Student: How does a nanobody hold a surface where greasy side chains lie among acids and arginines? Here the target is a DUF6894 domain-containing protein from Sphingomonadaceae.

Target sequence: MDFFCASGICSWRRRRRFGTPPEMARYYFHLHECGRIIHDDEGSELPTLDAARDRAVREARAIMSAEVAQGRLCLGCNIEVLDVRGRLAANIPFKEALALSGI

Starting nanobody: QVQLQESGGGLVQPGGSLRLSCAASGDLSNFNSVGWYRQAPGHQRELVAVKTFSGTTYYTESVKGRFTISRDNARKMVYLQMNSLKPEDTAVYYCNAVIIRRVAGPFEFYDYWGQGTQVTVSS

Folding the sequences together gives this model.
Amino acid sequence: MDFFCASGICSWRRRRRFGTPPEMARYYFHLHECGRIIHDDEGSELPTLDAARDRAVREARAIMSAEVAQGRLCLGCNIEVLDVRGRLAANIPFKEALALSGI
Amino acid sequence: QVQLQESGGGLVQPGGSLRLSCAASGDLSNFNSVGWYRQAPGHQRELVAVKTFSGTTYYTESVKGRFTISRDNARKMVYLQMNSLKPEDTAVYYCNAVIIRRVAGPFEFYDYWGQGTQVTVSS
Repeated sequence: MDFFCASGICSWRRRRRFGTPPEMARYYFHLHECGRIIHDDEGSELPTLDAARDRAVREARAIMSAEVAQGRLCLGCNIEVLDVRGRLAANIPFKEALALSGI
Repeated sequence: QVQLQESGGGLVQPGGSLRLSCAASGDLSNFNSVGWYRQAPGHQRELVAVKTFSGTTYYTESVKGRFTISRDNARKMVYLQMNSLKPEDTAVYYCNAVIIRRVAGPFEFYDYWGQGTQVTVSS
């Protein structure tokens, strides 16, 4: 493990070694909500991209559940899942986290 | 913690106008949305109007064309201009603000509510 500092931000990173099994990866969940972005600065270590995608779907559904309870629903929102290099690993539009019918 | 305080309610004749005000304790730019709800006796609280951070608005069908939601970030105020008031608009009106944050762990969703202001429309 290396302690890494850049631009006033410090963190620990696991270094890959030859012959070592793949480690969990860190993913960042950024919410695009009605013209603003709510950043995930800390991120979460997850075993696979599929686990990160599943997390984003569950979090999108949790937000929508809270909205629906008050008679609101923003289907134009989305969660972008980024890797440690800042690349888009997954995108979860809210409308794709639901099965919609009767509309 | 966000505190919201409504004012501007009162008694008005049918066809009249009122402007409701909502003072917020914090910077309005932190809100994902602001809104107005109302509750008449014997009814559930219902959504009246929403204004998102981007400025998109929603109005419940019964108030479209008569009510206008607005905000003044400098004064930390949210407004509801109510025109052409009807007896059916009689209710307690509540200011609402929504904050979504991510500090540690998952997204956190918060609805904040004022104490309400009475609007009564009668001759």

Tutor: It has to cover the nonpolar patches while leaving nearby charges with partners or water. All structures and binding changes here are computational predictions, not observations. Numbering is sequential along each chain, not an antibody scheme. Each candidate edits the incumbent, the best binder so far.

Student: Take N32L with F109S. Binder N32 rests against target E33, and binder F109 against the target's helical I63, A66 and E67. Assuming both edits, is binding predicted to drop?

Tutor: Yes, steeply, and no reliable pose emerges. Serine may leave the helix uncovered, while leucine offers the acid no polar partner. Either could be responsible.

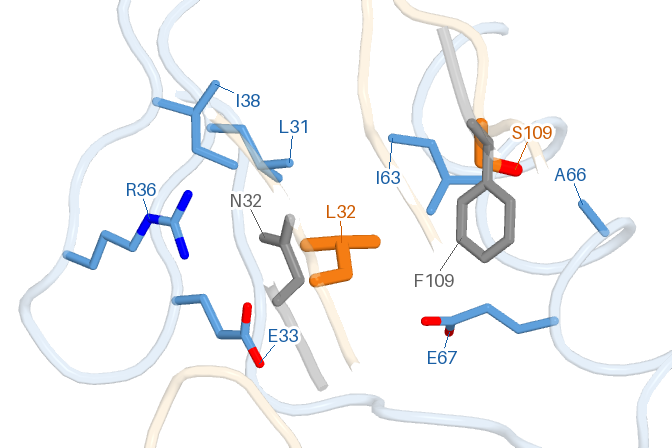
N32L and F109S near target E33, I63, A66 and E67, with old side chains gray, new ones orange and target residues blue. Dashes in these pictures mark polar contacts in a single prediction; some don't hold up in repeat predictions, and the text doesn't count them.

Student: Binder F31 in CDR1 grazes target R36, and D111 in CDR3 forms a salt bridge with target R72. Does predicted binding survive F31Q and D111E intact?

Tutor: No, it weakens greatly, and the binder's placement is uncertain. Glutamate keeps the charge but may reach too far, or F31 may support its own loop.

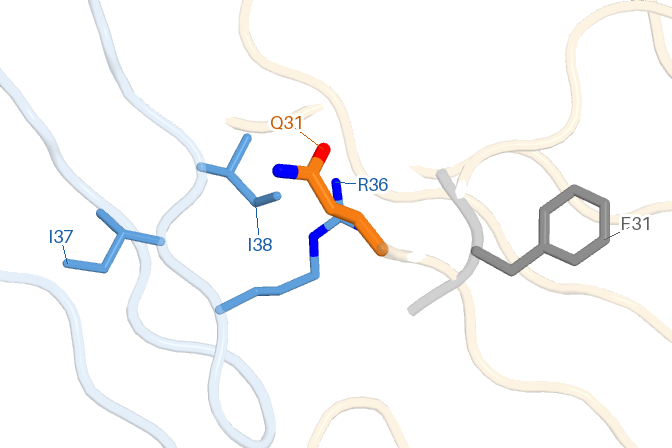
F31Q near target R36, I37 and I38, overlaid on the earlier pose.

Student: Next are A104S and F107L in CDR3. A104 only brushes target E42. F107 nestles among target F29, H30, L31, I38, E59, I63 and I79, with a backbone hydrogen bond to E59. Would this variant lose grip?

Tutor: Yes, its predicted grip loosens sharply, with no dependable pose. I suspect leucine underfills that largely hydrophobic pocket, though the edits aren't separated.

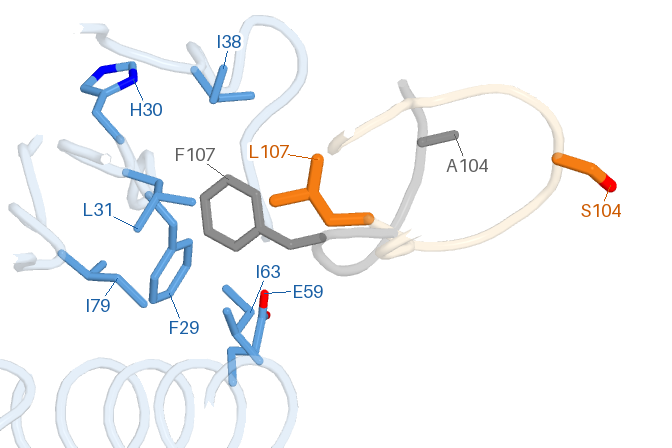
F107L and A104S with target F29, L31, I38 and I63, overlaid on the earlier pose.

Student: Pair that pocket edit, F107L, with S54T. Binder S54 in CDR2 makes a backbone-to-backbone hydrogen bond with target C34. Should we expect improvement?

Tutor: No, expect a large decline, again without a settled pose. Threonine's branch could disturb the loop, but F107L is the shared suspect.

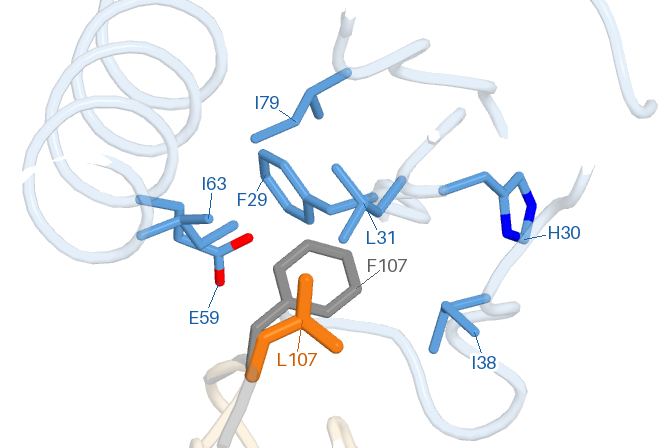
F107L among target F29, L31, I38, I63 and I79.

Student: What about F107L in the pocket with A104G beside target E42? Does your best estimate strengthen, weaken or preserve binding?

Tutor: It weakens greatly, by this estimate. G104 still skims E42. Leucine touches target L31, I38 and I63 but loses F29, H30, I79 and E59, which supports the underfilling idea. Binder R102 and P106 also lose packing, and new hydrogen bonds from binder N32 and R102 apparently cannot compensate.

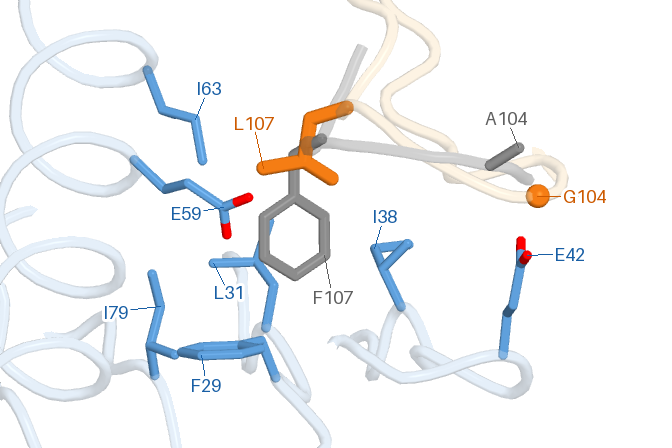
F107L and A104G with target F29, L31, E42, I63 and I79.

Student: In CDR2, F53 lies against target G35 and R36, and S54 bonds to target C34. Will the target be bound less tightly after F53K and S54G?

Tutor: Yes, far less tightly in the prediction, which gives no trustworthy pose. Lysine may be repelled by the arginine, and glycine may make the loop too flexible.

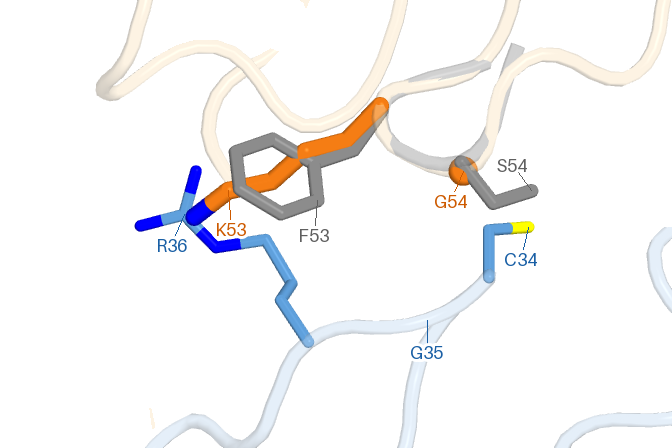
F53K and S54G beside target C34, G35 and R36, overlaid on the earlier pose.

Student: Assume F53Y, at that same G35 and R36 contact, with V98R in CDR3, where valine scarcely meets target R72. Is binding predicted to drop?

Tutor: Yes, clearly. Y53 keeps R36 but not G35. R98 forms a salt bridge with target E67 but presses against the like-charged R72. Binder Y37 loses its hydrogen bond to R72 and its packing on target Q70, so the bridge may cost more than it returns.

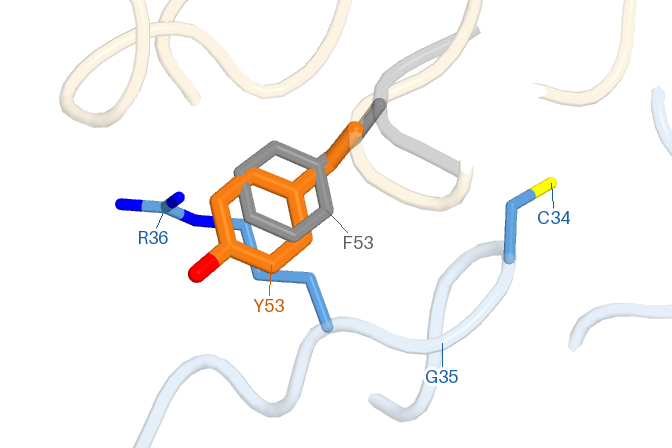
F53Y beside target C34, G35 and R36.

Student: Does predicted binding survive F53Y with F107Y, adding hydroxyls to both the ring beside target R36 and the ring in the pocket?

Tutor: No, it falls heavily, and no convincing pose appears. The pocket may lack room or a partner for a hydroxyl, although F53Y could contribute.

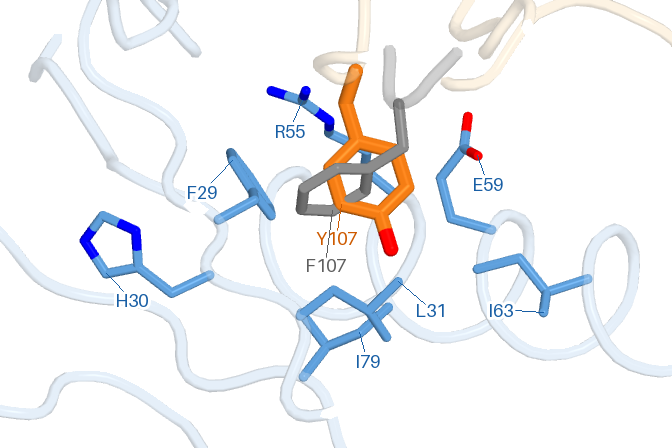
F107Y among target F29, L31, E59, I63 and I79.

Student: Binder S29 in CDR1 hydrogen-bonds through its backbone to target R36, and A104 is barely in reach of target E42. Would S29Q with A104I lose grip?

Tutor: Yes, the modelled grip is much looser and the pose unresolved. Isoleucine may suit those polar surroundings poorly, but the contacts don't explain so large a loss.

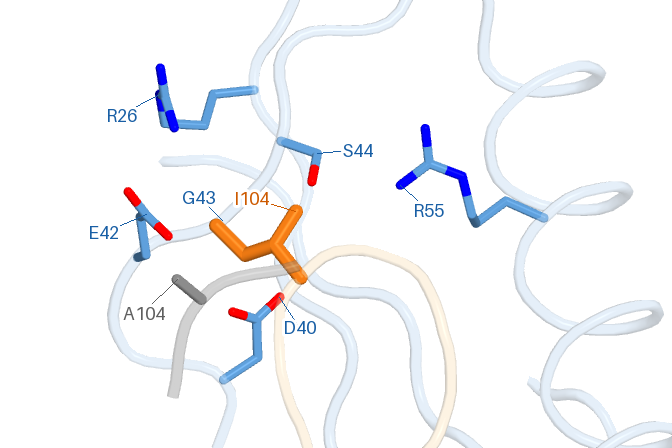
A104I near target D40, E42 and R55, overlaid on the earlier pose.

Student: If we introduce F31A, removing a light touch on target R36, and F107V in the pocket, should we expect improvement?

Tutor: No, expect a severe decline, with no firm placement. Valine probably leaves a cavity, and losing F31 might also unsettle CDR1.

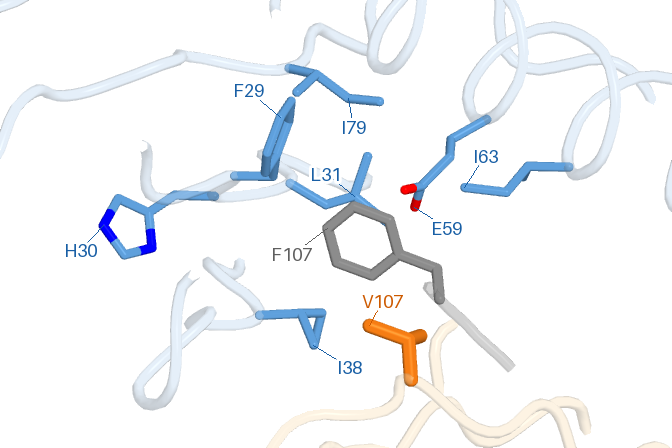
F107V among target F29, L31, I38 and I63, overlaid on the earlier pose.

Student: Binder S33 in CDR1 has no steady contact, while F53 lies on target G35 and R36. What is your estimate for S33K with F53Y?

Tutor: Binding strengthens, by this estimate, and both edits enter the incumbent. K33 forms salt bridges with target E33 and E67, despite nearby R72, and Y53 packs against R36. Binder N32 gains a hydrogen bond to target E33, and binder N96 one to R72. Lysine linking the strand and helix acids is the likeliest reason, but it is never tested alone.

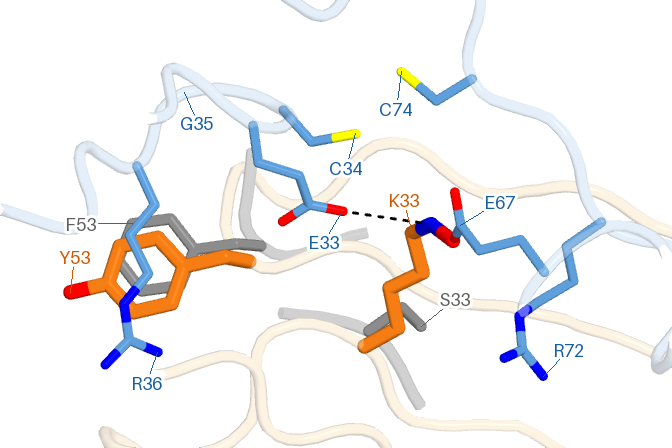
S33K and F53Y with target E33, R36, E67 and R72.

Student: On this incumbent, F31 grazes target R36 and N96 hydrogen-bonds to target R72. Will the target be bound less tightly after F31Y and N96Y?

Tutor: Yes, much less tightly, as modelled. Y31 makes a backbone hydrogen bond to R36, and Y96 both bonds to and packs against R72. However, binder D111 loses its R72 salt bridge and binder W113 leaves target Q70. The added bulk may displace more useful partners.

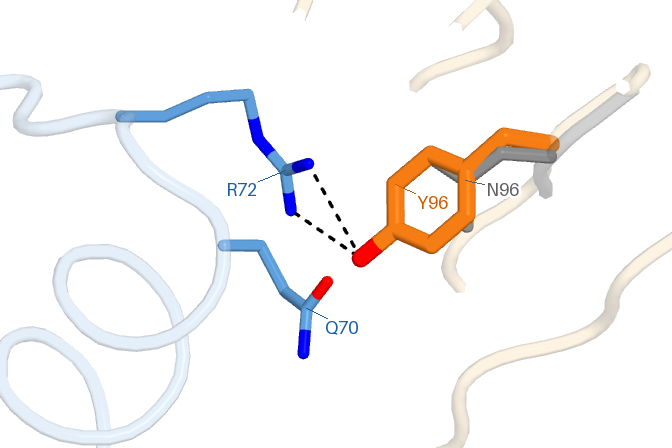
N96Y beside target Q70 and R72.

Student: Assume N32D and D111Y. Binder N32 touches and hydrogen-bonds to target E33, and D111 pairs with target R72. Is binding predicted to drop?

Tutor: Yes, by a wide margin. D32 bridges to target R36 but sits near the negative E33. Y111 hydrogen-bonds to target E67 and packs on Q70, giving up the salt bridge. Repulsion and the lost pairing plausibly outweigh the gains.

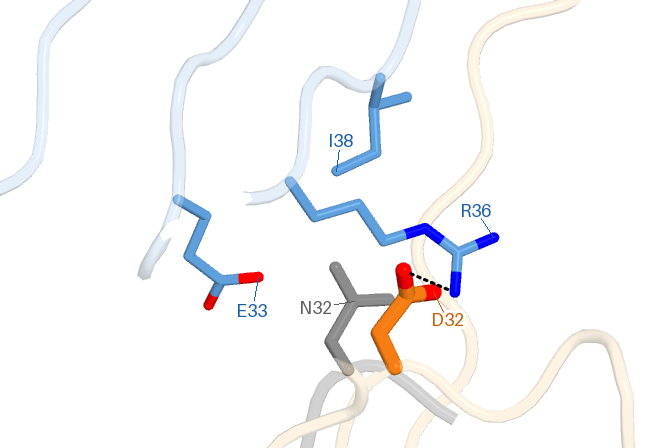
N32D near target E33, R36 and I38.

Student: Binder N30 makes a backbone hydrogen bond to target R36. Does predicted binding survive N30D together with F107L, replacing the pocket's ring?

Tutor: No, it weakens badly. D30 keeps the bond, but leucine reaches only target L31, E59 and I63. Binder I100 and P106 lose packing too, again suggesting a poorly filled pocket.

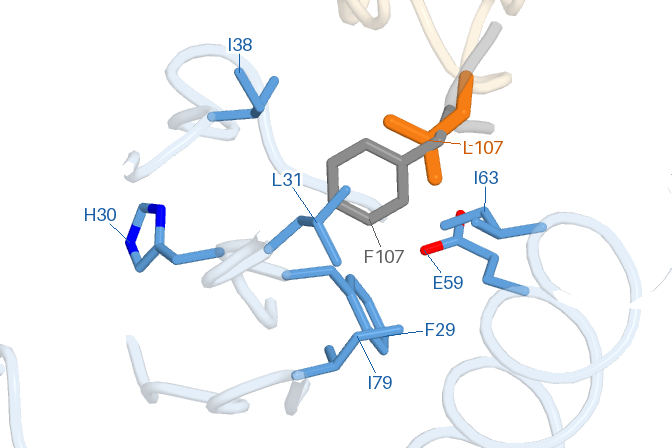
F107L among target F29, L31, E59, I63 and I79.

Student: A104 skims target E42, and F109 covers target I63, A66 and E67. Would A104N with F109L lose grip?

Tutor: No, its predicted grip tightens, and both edits are carried forward. N104 still hardly touches E42. L109 keeps A66 and E67 but loses I63, and binder N96 loses its bond to R72. The contacts don't explain the gain. Perhaps leucine fits the helix more comfortably, or asparagine suits the loop's polar surroundings.

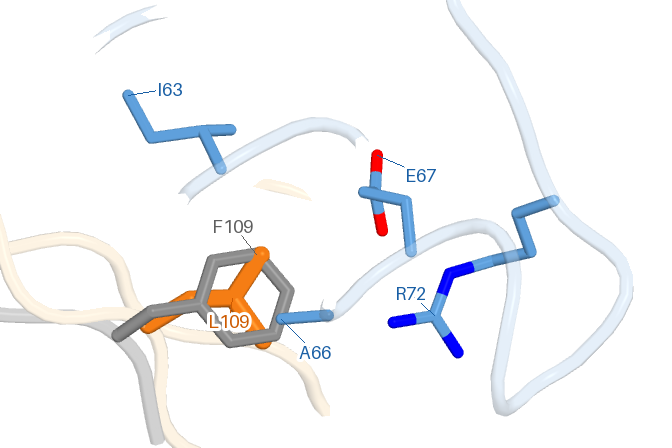
F109L beside target I63, A66 and E67.

Student: S54 now bonds to the backbone of target C34 through both its backbone and its hydroxyl, and D111 pairs with target R72. Should we expect improvement from S54V and D111E?

Tutor: No, expect a large decline and no credible pose. Valine lacks the hydroxyl and may strain the loop, while glutamate may misplace the charge. Their shares are unknown.

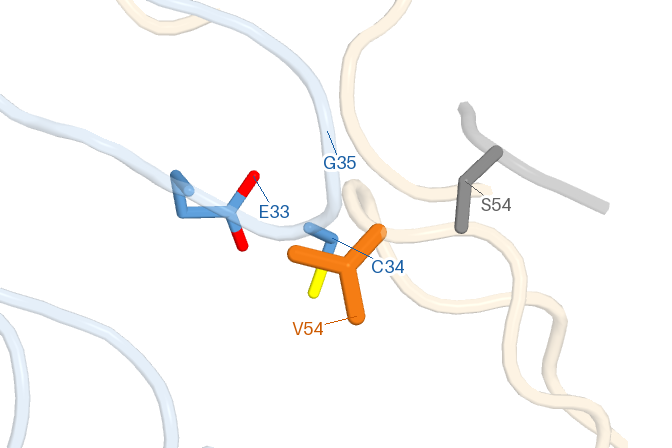
S54V near target E33, C34 and G35, overlaid on the earlier pose.

Student: Binder V98 just brushes target R72, and F107 occupies the pocket. What is your estimate for V98W with F107L?

Tutor: Binding weakens greatly, by this estimate. W98 packs against target A66, E67 and R72 and hydrogen-bonds to E67, but leucine retains only E59 and I63. Salt bridges from binder K33 to target E33 and binder R102 to target D40 vanish. Tryptophan may shift the interface while the pocket goes underfilled.

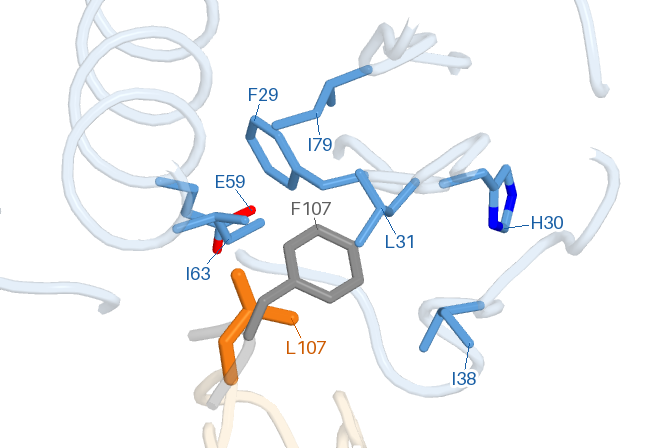
F107L with target F29, L31, I38, E59 and I63.

Student: Which design is best overall?

Tutor: The incumbent carrying S33K, F53Y, A104N and F109L. It is predicted to bind far better than the start, with a confidently modelled interface.

Final sequence: QVQLQESGGGLVQPGGSLRLSCAASGDLSNFNKVGWYRQAPGHQRELVAVKTYSGTTYYTESVKGRFTISRDNARKMVYLQMNSLKPEDTAVYYCNAVIIRRVNGPFELYDYWGQGTQVTVSS

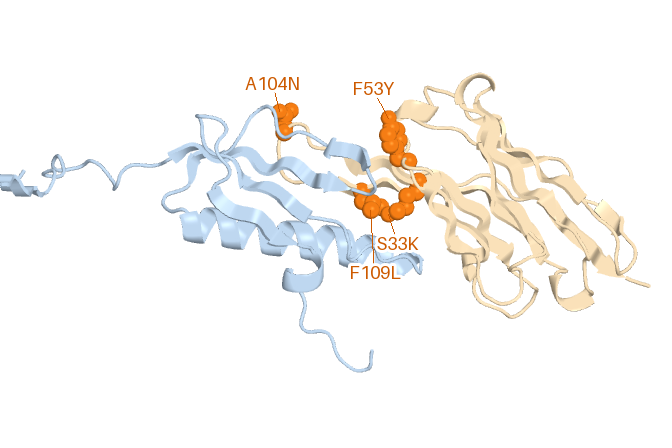
The whole final complex, with the target pale blue, the binder pale orange and side chains that differ from the start as orange spheres.

Student: So what does this target want from a binder?

Tutor: The predictions favor phenylalanine at binder 107, in the pocket between the target's strands and helix. Every candidate with leucine, valine or tyrosine there fares far worse, though each carries another edit. Nearby, binder I100 covers target L31, and a moderate hydrophobe, L109, lies along the helix.

They also favor matched charges: binder K33 with target E33 and E67, binder R102 with target D40 and E59, and the short acid D111 with target R72. At the edges, the best design has neutral, polar N32 by target E33, an aromatic at 53 against target R36, and small S54 bonding to target C34. Framework residues Y37 and W113 hold target Q70.

With the caveat that edits come in pairs, the predictions argue against shrinking or hydroxylating the pocket ring, placing an acid at binder 32, and adding bulk at binder 96 or 98 near target R72, where new contacts come with the loss of existing ones.